Changing an antibody against a phage tail protein

The target was a phage tail protein from Acetobacteraceae, possibly a single domain of it: MSINDAGLASASIGGIQQNVIAGSIKITQPGKNRERIATMQGLSPYAKVTYTFGKLSLTVQWVPGTSVTDLLSETDFTVELTTMDGRTFTFLECSFDKPYDVSIDEAQSELELTFNQLIES

The starting antibody Fv, numbered sequentially along each chain, was: VH: QVQLQESGPGLVKPSQTLSLTCTVSAYESKNPRKLNWIRQHPGKGLEWIGYITGTGFTRYNPSLKSRVTISRDTSKNQFSLKLSSVTAADTAVYYCARGLRGKNTFSWGQGTTLTVSS VL: DIQMTQSPSSLSASVGDRVTITCRASQNIKFLLAWYQQKPGKVPKPLIYSASSLTSGVPSRFSGSGSGTDFTLTISSLQPEDVATYFCHQGFSILTTFGAGTKLELK

Co-folded model of the target and the binder:
Amino acid sequence: MSINDAGLASASIGGIQQNVIAGSIKITQPGKNRERIATMQGLSPYAKVTYTFGKLSLTVQWVPGTSVTDLLSETDFTVELTTMDGRTFTFLECSFDKPYDVSIDEAQSELELTFNQLIES
Amino acid sequence: QVQLQESGPGLVKPSQTLSLTCTVSAYESKNPRKLNWIRQHPGKGLEWIGYITGTGFTRYNPSLKSRVTISRDTSKNQFSLKLSSVTAADTAVYYCARGLRGKNTFSWGQGTTLTVSS
Amino acid sequence: DIQMTQSPSSLSASVGDRVTITCRASQNIKFLLAWYQQKPGKVPKPLIYSASSLTSGVPSRFSGSGSGTDFTLTISSLQPEDVATYFCHQGFSILTTFGAGTKLELK
């Protein structure tokens, strides 16, 4: 069952509770790529290892009076999403890597962050 | 390998501003992390003061926020703490500490004692 | 702020004893708790991260357990070199907080 299907009971960014718009969550898992190293003697037994950070997209409705830019300046923080059915999704080493639109009329932002590890419990 | 070394005056008079500097190894600039100030009062536990990020964003302990400034000089591989209006209650060992990626732990400097006395 | 309450504040034990130190968070911090050891006159050293993961080079007699609000550091068989003050630390919030510490002494 996807996280969007279950609905959210709570969400926190950096330990601060946030209003995440239902159905807005998209998750791309982090990955590990291995490429064999070519040498003049043939392929090396050693591989080049690269890591692709995971991506989390979500829409946050900001509470009036809250500084949006303060939170968006954060790096290396934890995001936690808890579904109505009780599953918890913990995103470690999150960072905001892109400029974000802030709608003044609706006080909300569509956010995309990178993360290193997702733990479901 | 990142190394951290605090330096400061050792003694400051009440009502003055204390100023401490942490020198970090040049390797930090290639691998920026949150750089923290943490203090330990005599015979007591640890109190987090605040951090600065690789981009210069700062966050402070709410109990100290009105008196604290943390800043960074990347050209000198240094970051600093200023704490204004000090009293004897600010006497402590002050540590700089670098956040370790993915572990919610710190790599610590050696600490420097700062005494507030008239 | 998330308050971290450690108990006991001090404790005496004999070599070979099983030692247990607890830490309680004022709200659910999941598993995002670390333990540090600080010997007299020395800087704190990380022992455990993420509630139960041993830091490299830490003896296997140290273990951590718990999640949510209640956490435990255990030394299965106390050694003389384990005389130290032990601190817990929560990394769930960007506003970092520490426990007051537990001073461990030999009888």

The site combined a target loop running from E74 to T78 with nearby helix and strand residues and loops at G14 and E93. The heavy chain met mostly acidic side chains, while the light chain covered a more neutral surface. All structures and outcomes here were computed, and no affinity was measured. Each step was compared with the parent, the best design up to that point.

The first step combined heavy-chain T55K in CDR-H2 with N104Q in CDR-H3, and was predicted to improve binding. Neither position held a steady target contact before or after, so the contacts did not explain the gain, and neither change could be credited alone. Both were carried forward.

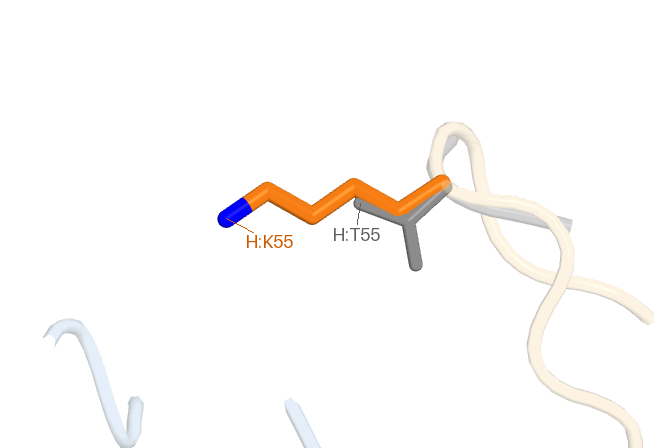
Heavy-chain T55K, with the old side chain gray and the new one orange; target residues, blue in these close-ups, are too distant to appear here. In every panel, a dashed line is a polar contact in that particular model; the text counts only contacts that most of the models share.

Heavy-chain K34R, in CDR-H1, gave a large predicted loss. The lysine had formed a salt bridge with target E74 and hydrogen bonds to the backbone of T75 and D76. With arginine, the complex could not be modelled reliably. The charge was conserved, so the broader guanidinium group probably fitted poorly where lysine's compact tip had sat.

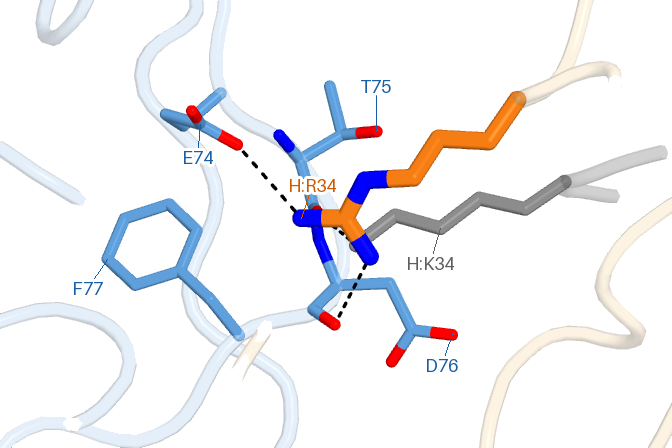
Heavy-chain K34R beside target E74, T75, D76 and F77.

Heavy-chain R101H in CDR-H3, together with light-chain L32Y in CDR-L1, was predicted to impair binding severely. The arginine had paired with target E93, and the leucine had rested against target T78 and L92. No dependable binding geometry emerged, and either ring might have been responsible.

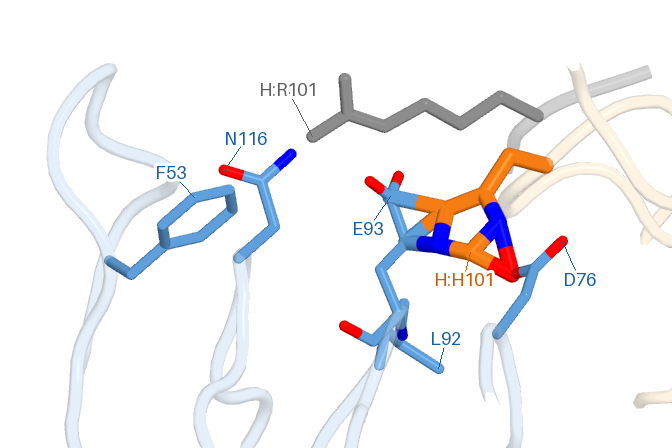
Heavy-chain R101H among target F53, D76, L92, E93 and N116.

Heavy-chain R101S alone left predicted binding about the same, and was not kept. Serine stayed against target E93, replacing the salt bridge with a hydrogen bond. Light-chain F31 gained contact with target T90, while light-chain K30 lost its salt bridge to target E80. A positive charge at heavy-chain 101 therefore seemed dispensable.

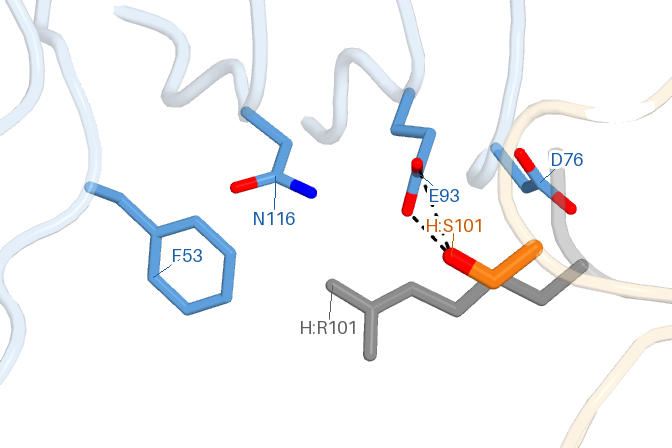
Heavy-chain R101S near target F53, D76, E93 and N116.

A predicted gain followed heavy-chain T53N in CDR-H2. Threonine had only grazed target T75, whereas asparagine hydrogen-bonded to the backbone of target S73, plausibly because its amide reached farther. Heavy-chain K34, Y51 and K55 also settled against target D76, E74 and T75, respectively, although heavy-chain R59 lost some contact with target D70 and E74. This design became the parent.

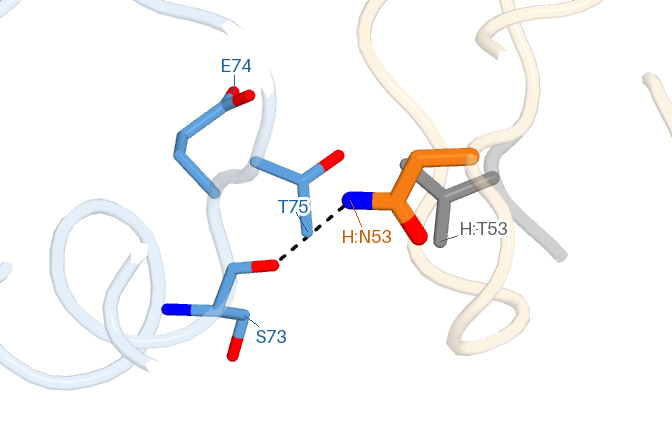
Heavy-chain T53N alongside target S73, E74 and T75.

The next step paired light-chain F92K and I94L in CDR-L3, for a predicted loss. Like phenylalanine, lysine touched target G15, and it turned a contact with target E80 into a salt bridge. Leucine still lay against target G14 and E74, but lacked the backbone-to-backbone hydrogen bond that isoleucine had made with G14. The new charge pair did not rescue the combination, and the blame could not be divided.

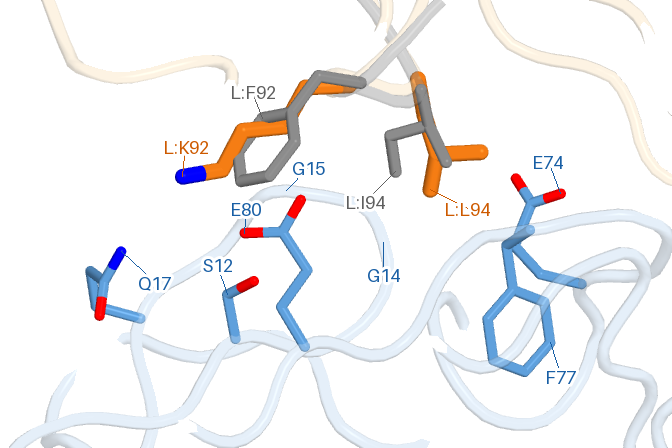
Light-chain F92K and I94L with target S12, G14, G15, Q17, E74, F77 and E80.

Light-chain I94H was predicted to impair binding greatly. Histidine kept the hydrogen bond to target G14 and the contacts with G14 and E74, and added one with F77. Heavy-chain R101 also reached target F53. These contacts did not account for the loss, though a polar ring may have suited the space less well than isoleucine.

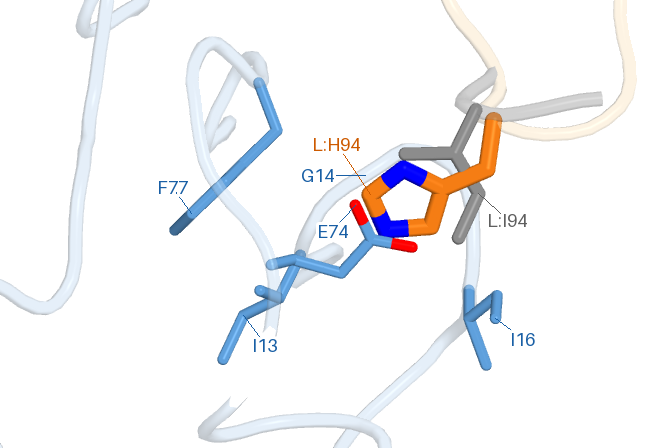
Light-chain I94H near target I13, G14, I16, E74 and F77.

With heavy-chain N53F, the predicted loss was large. Phenylalanine could not supply asparagine's side-chain hydrogen bond to the target S73 backbone, and the antibody could no longer be placed with confidence. Threonine had been tolerated without that bond, so the ring's bulk or hydrophobicity probably mattered as well.

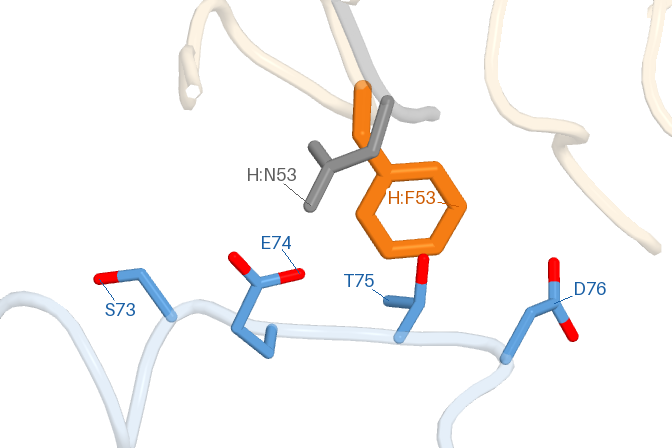
Heavy-chain N53F, laid onto the parent's pose, beside target S73, E74, T75 and D76.

Light-chain S93N and I94Q together also produced a large predicted loss. Position 93 only brushed target G14 and G15 with either side chain. Glutamine at 94 touched target E74 and F77 but gave up both the contact and the hydrogen bond with G14, and heavy-chain Y51 no longer lay against E74. Position 94 was the likelier cause, though this step did not isolate it.

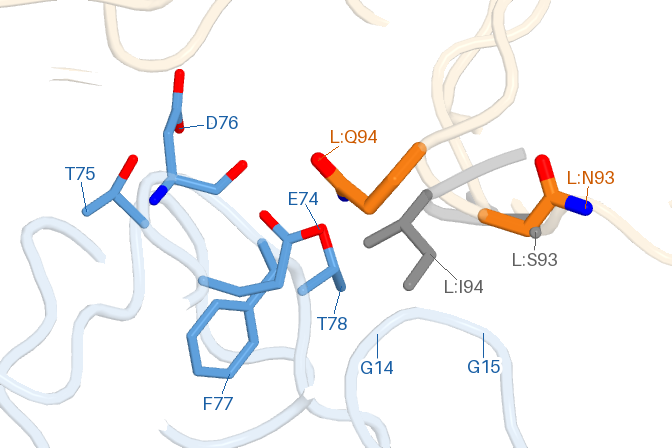
Light-chain I94Q and S93N with target G14, G15 and the stretch from E74 to T78.

Light-chain K30V, in CDR-L1, was predicted to improve binding. The lysine's salt bridge with target E80 disappeared, and valine rested on target T88 instead. Light-chain L32 gained contact with target L92, and light-chain F92 with target T78. An exposed salt bridge often contributes little because water competes for both charges, and the shorter valine may have let the light chain sit closer. The change joined the parent.

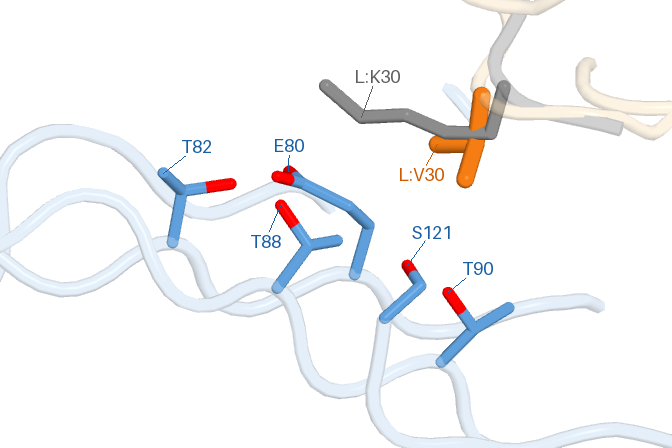
Light-chain K30V facing target E80, T82, T88, T90 and S121.

Next door, light-chain F31I brought a predicted loss. Phenylalanine had spanned target T90 and I119, while isoleucine reached only I119. Light-chain V30 picked up T90, but heavy-chain K55 lost a hydrogen bond to the target F96 backbone, and light-chain I94 lost touch with target I16. The broad ring seemed to cover this strand surface better.

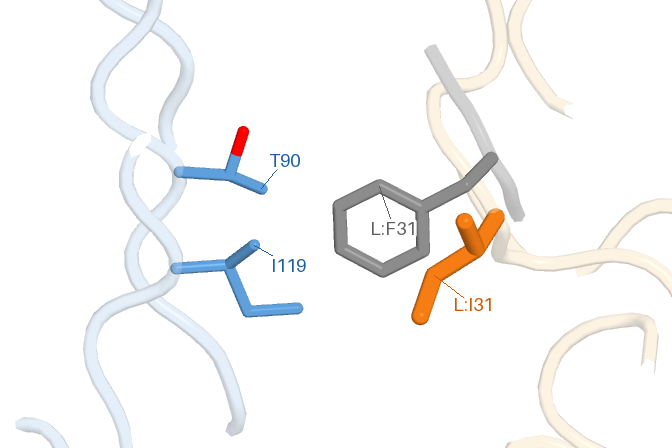
Light-chain F31I against target T90 and I119.

Combining heavy-chain Y51F in CDR-H2 with light-chain L32D was predicted to impair binding sharply. The first change removed the hydroxyl that had hydrogen-bonded to target E74. The second put a carboxylate where leucine had met target T78 and L92, on an already acidic target. No trustworthy model of the complex resulted, and either change could have been enough.

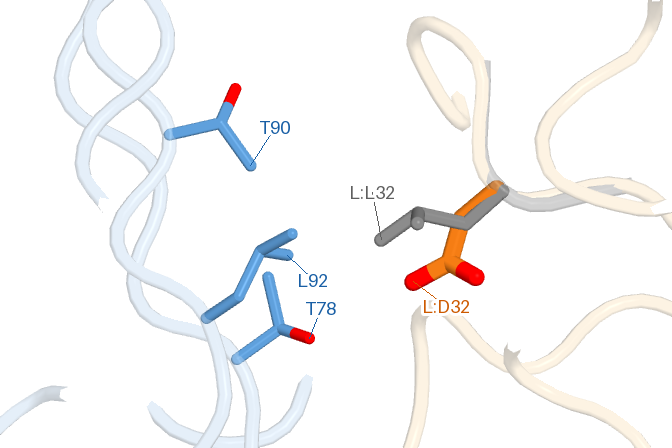
Light-chain L32D, laid onto the parent's pose, near target T78, T90 and L92.

Heavy-chain G54Y, in CDR-H2, made no clear difference to predicted binding. Glycine had scarcely met target T75, whereas tyrosine lay against it and hydrogen-bonded to target D97. Heavy-chain N31 and R33 gained contacts too. However, heavy-chain K34 lost its salt bridge to target E74, and light-chain F92 and I94 lost target T78 and I16, respectively. The gains and losses apparently cancelled, and the parent stayed.

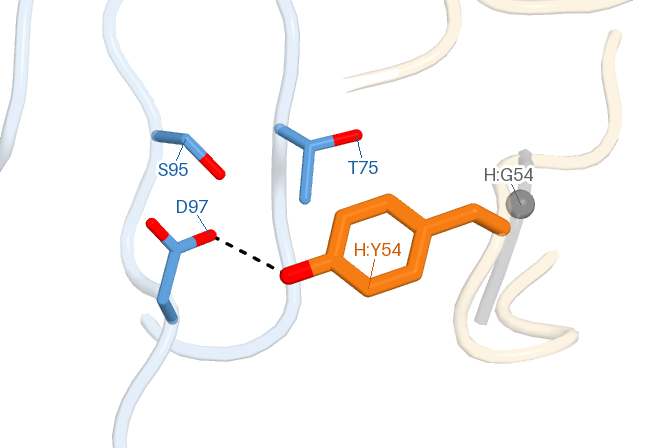
Heavy-chain G54Y near target T75, S95 and D97.

Light-chain F31S was predicted to impair binding. Serine made no steady contact where phenylalanine had covered target T90 and I119. As with isoleucine, the result suggested that this position benefited from a large hydrophobic face.

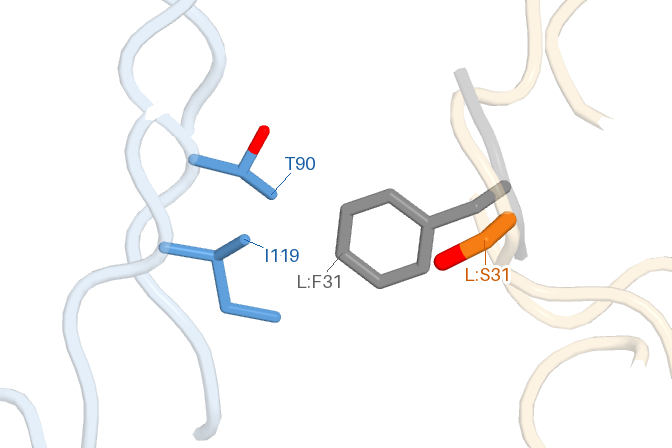
Light-chain F31S opposite target T90 and I119.

Heavy-chain K34N led to a predicted loss, though a milder one than K34R. Asparagine only skimmed target T75 and D76, without lysine's backbone hydrogen bonds or its salt bridge to E74, and light-chain I94 lost contact with target I16. Together, the two variants suggested that this loop required lysine's combination of reach, charge and a small tip.

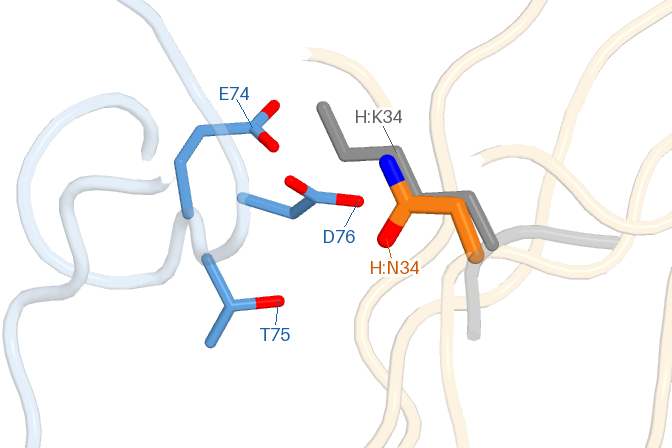
Heavy-chain K34N beside target E74, T75 and D76.

Light-chain I94R gave a large predicted loss. Arginine formed salt bridges with target D70 and E74, and heavy-chain R59 also paired with D70. Yet position 94 lost its backbone hydrogen bond to target G14 and its contact with I16, while heavy-chain Y51 and F57 no longer rested on E74. The added charge pairs apparently could not repay the loss of a close hydrophobic fit.

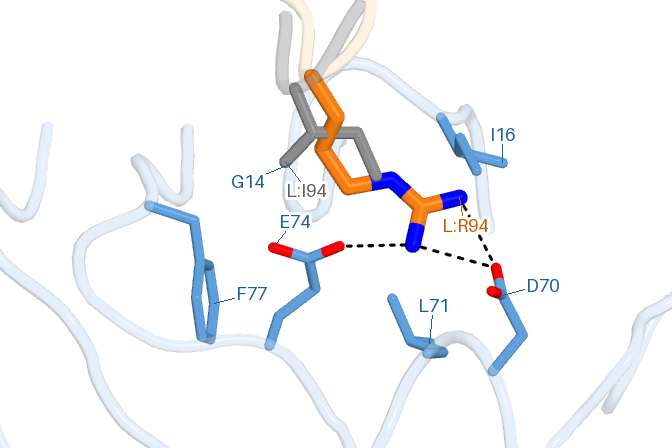
Light-chain I94R among target G14, I16, D70, L71, E74 and F77.

The best design carried heavy-chain T53N, T55K and N104Q with light-chain K30V. Its interface was modelled with confidence, and it showed a large predicted gain over the start: VH: QVQLQESGPGLVKPSQTLSLTCTVSAYESKNPRKLNWIRQHPGKGLEWIGYINGKGFTRYNPSLKSRVTISRDTSKNQFSLKLSSVTAADTAVYYCARGLRGKQTFSWGQGTTLTVSS VL: DIQMTQSPSSLSASVGDRVTITCRASQNIVFLLAWYQQKPGKVPKPLIYSASSLTSGVPSRFSGSGSGTDFTLTISSLQPEDVATYFCHQGFSILTTFGAGTKLELK

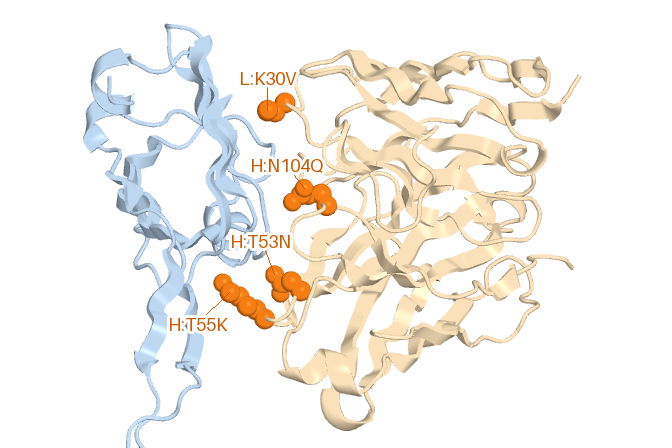
The final complex, with the target pale blue, the antibody pale orange and the side chains that differ from the start as orange spheres.

On the heavy chain, the predictions favored precise polar partners for the target stretch from S73 to D76. Lysine at 34 served E74 and the loop backbone, and a small amide at 53 reached the backbone of S73. Heavy-chain Y51, F57 and R59 also surrounded target E74, though none was tested alone. Lysine at 55, kept together with glutamine at 104, came to contact target T75 and F96. Heavy-chain 101 could meet target E93 with either arginine or serine.

On the light chain, the predictions favored hydrophobic side chains of the right shape: valine at 30 by target T88, phenylalanine at 31 over T90 and I119, and isoleucine at 94 between G14, I16 and E74. Light-chain L32 and F92 were changed only in losing pairs, so the case for keeping them was less direct.

The predictions argued against replacing heavy-chain K34 even with arginine, putting a bulky ring at heavy-chain 53, shrinking light-chain F31, or making light-chain 94 polar or charged. Although the site was acidic, extra salt bridges were a poor guide, and fit appeared to matter more than added charge.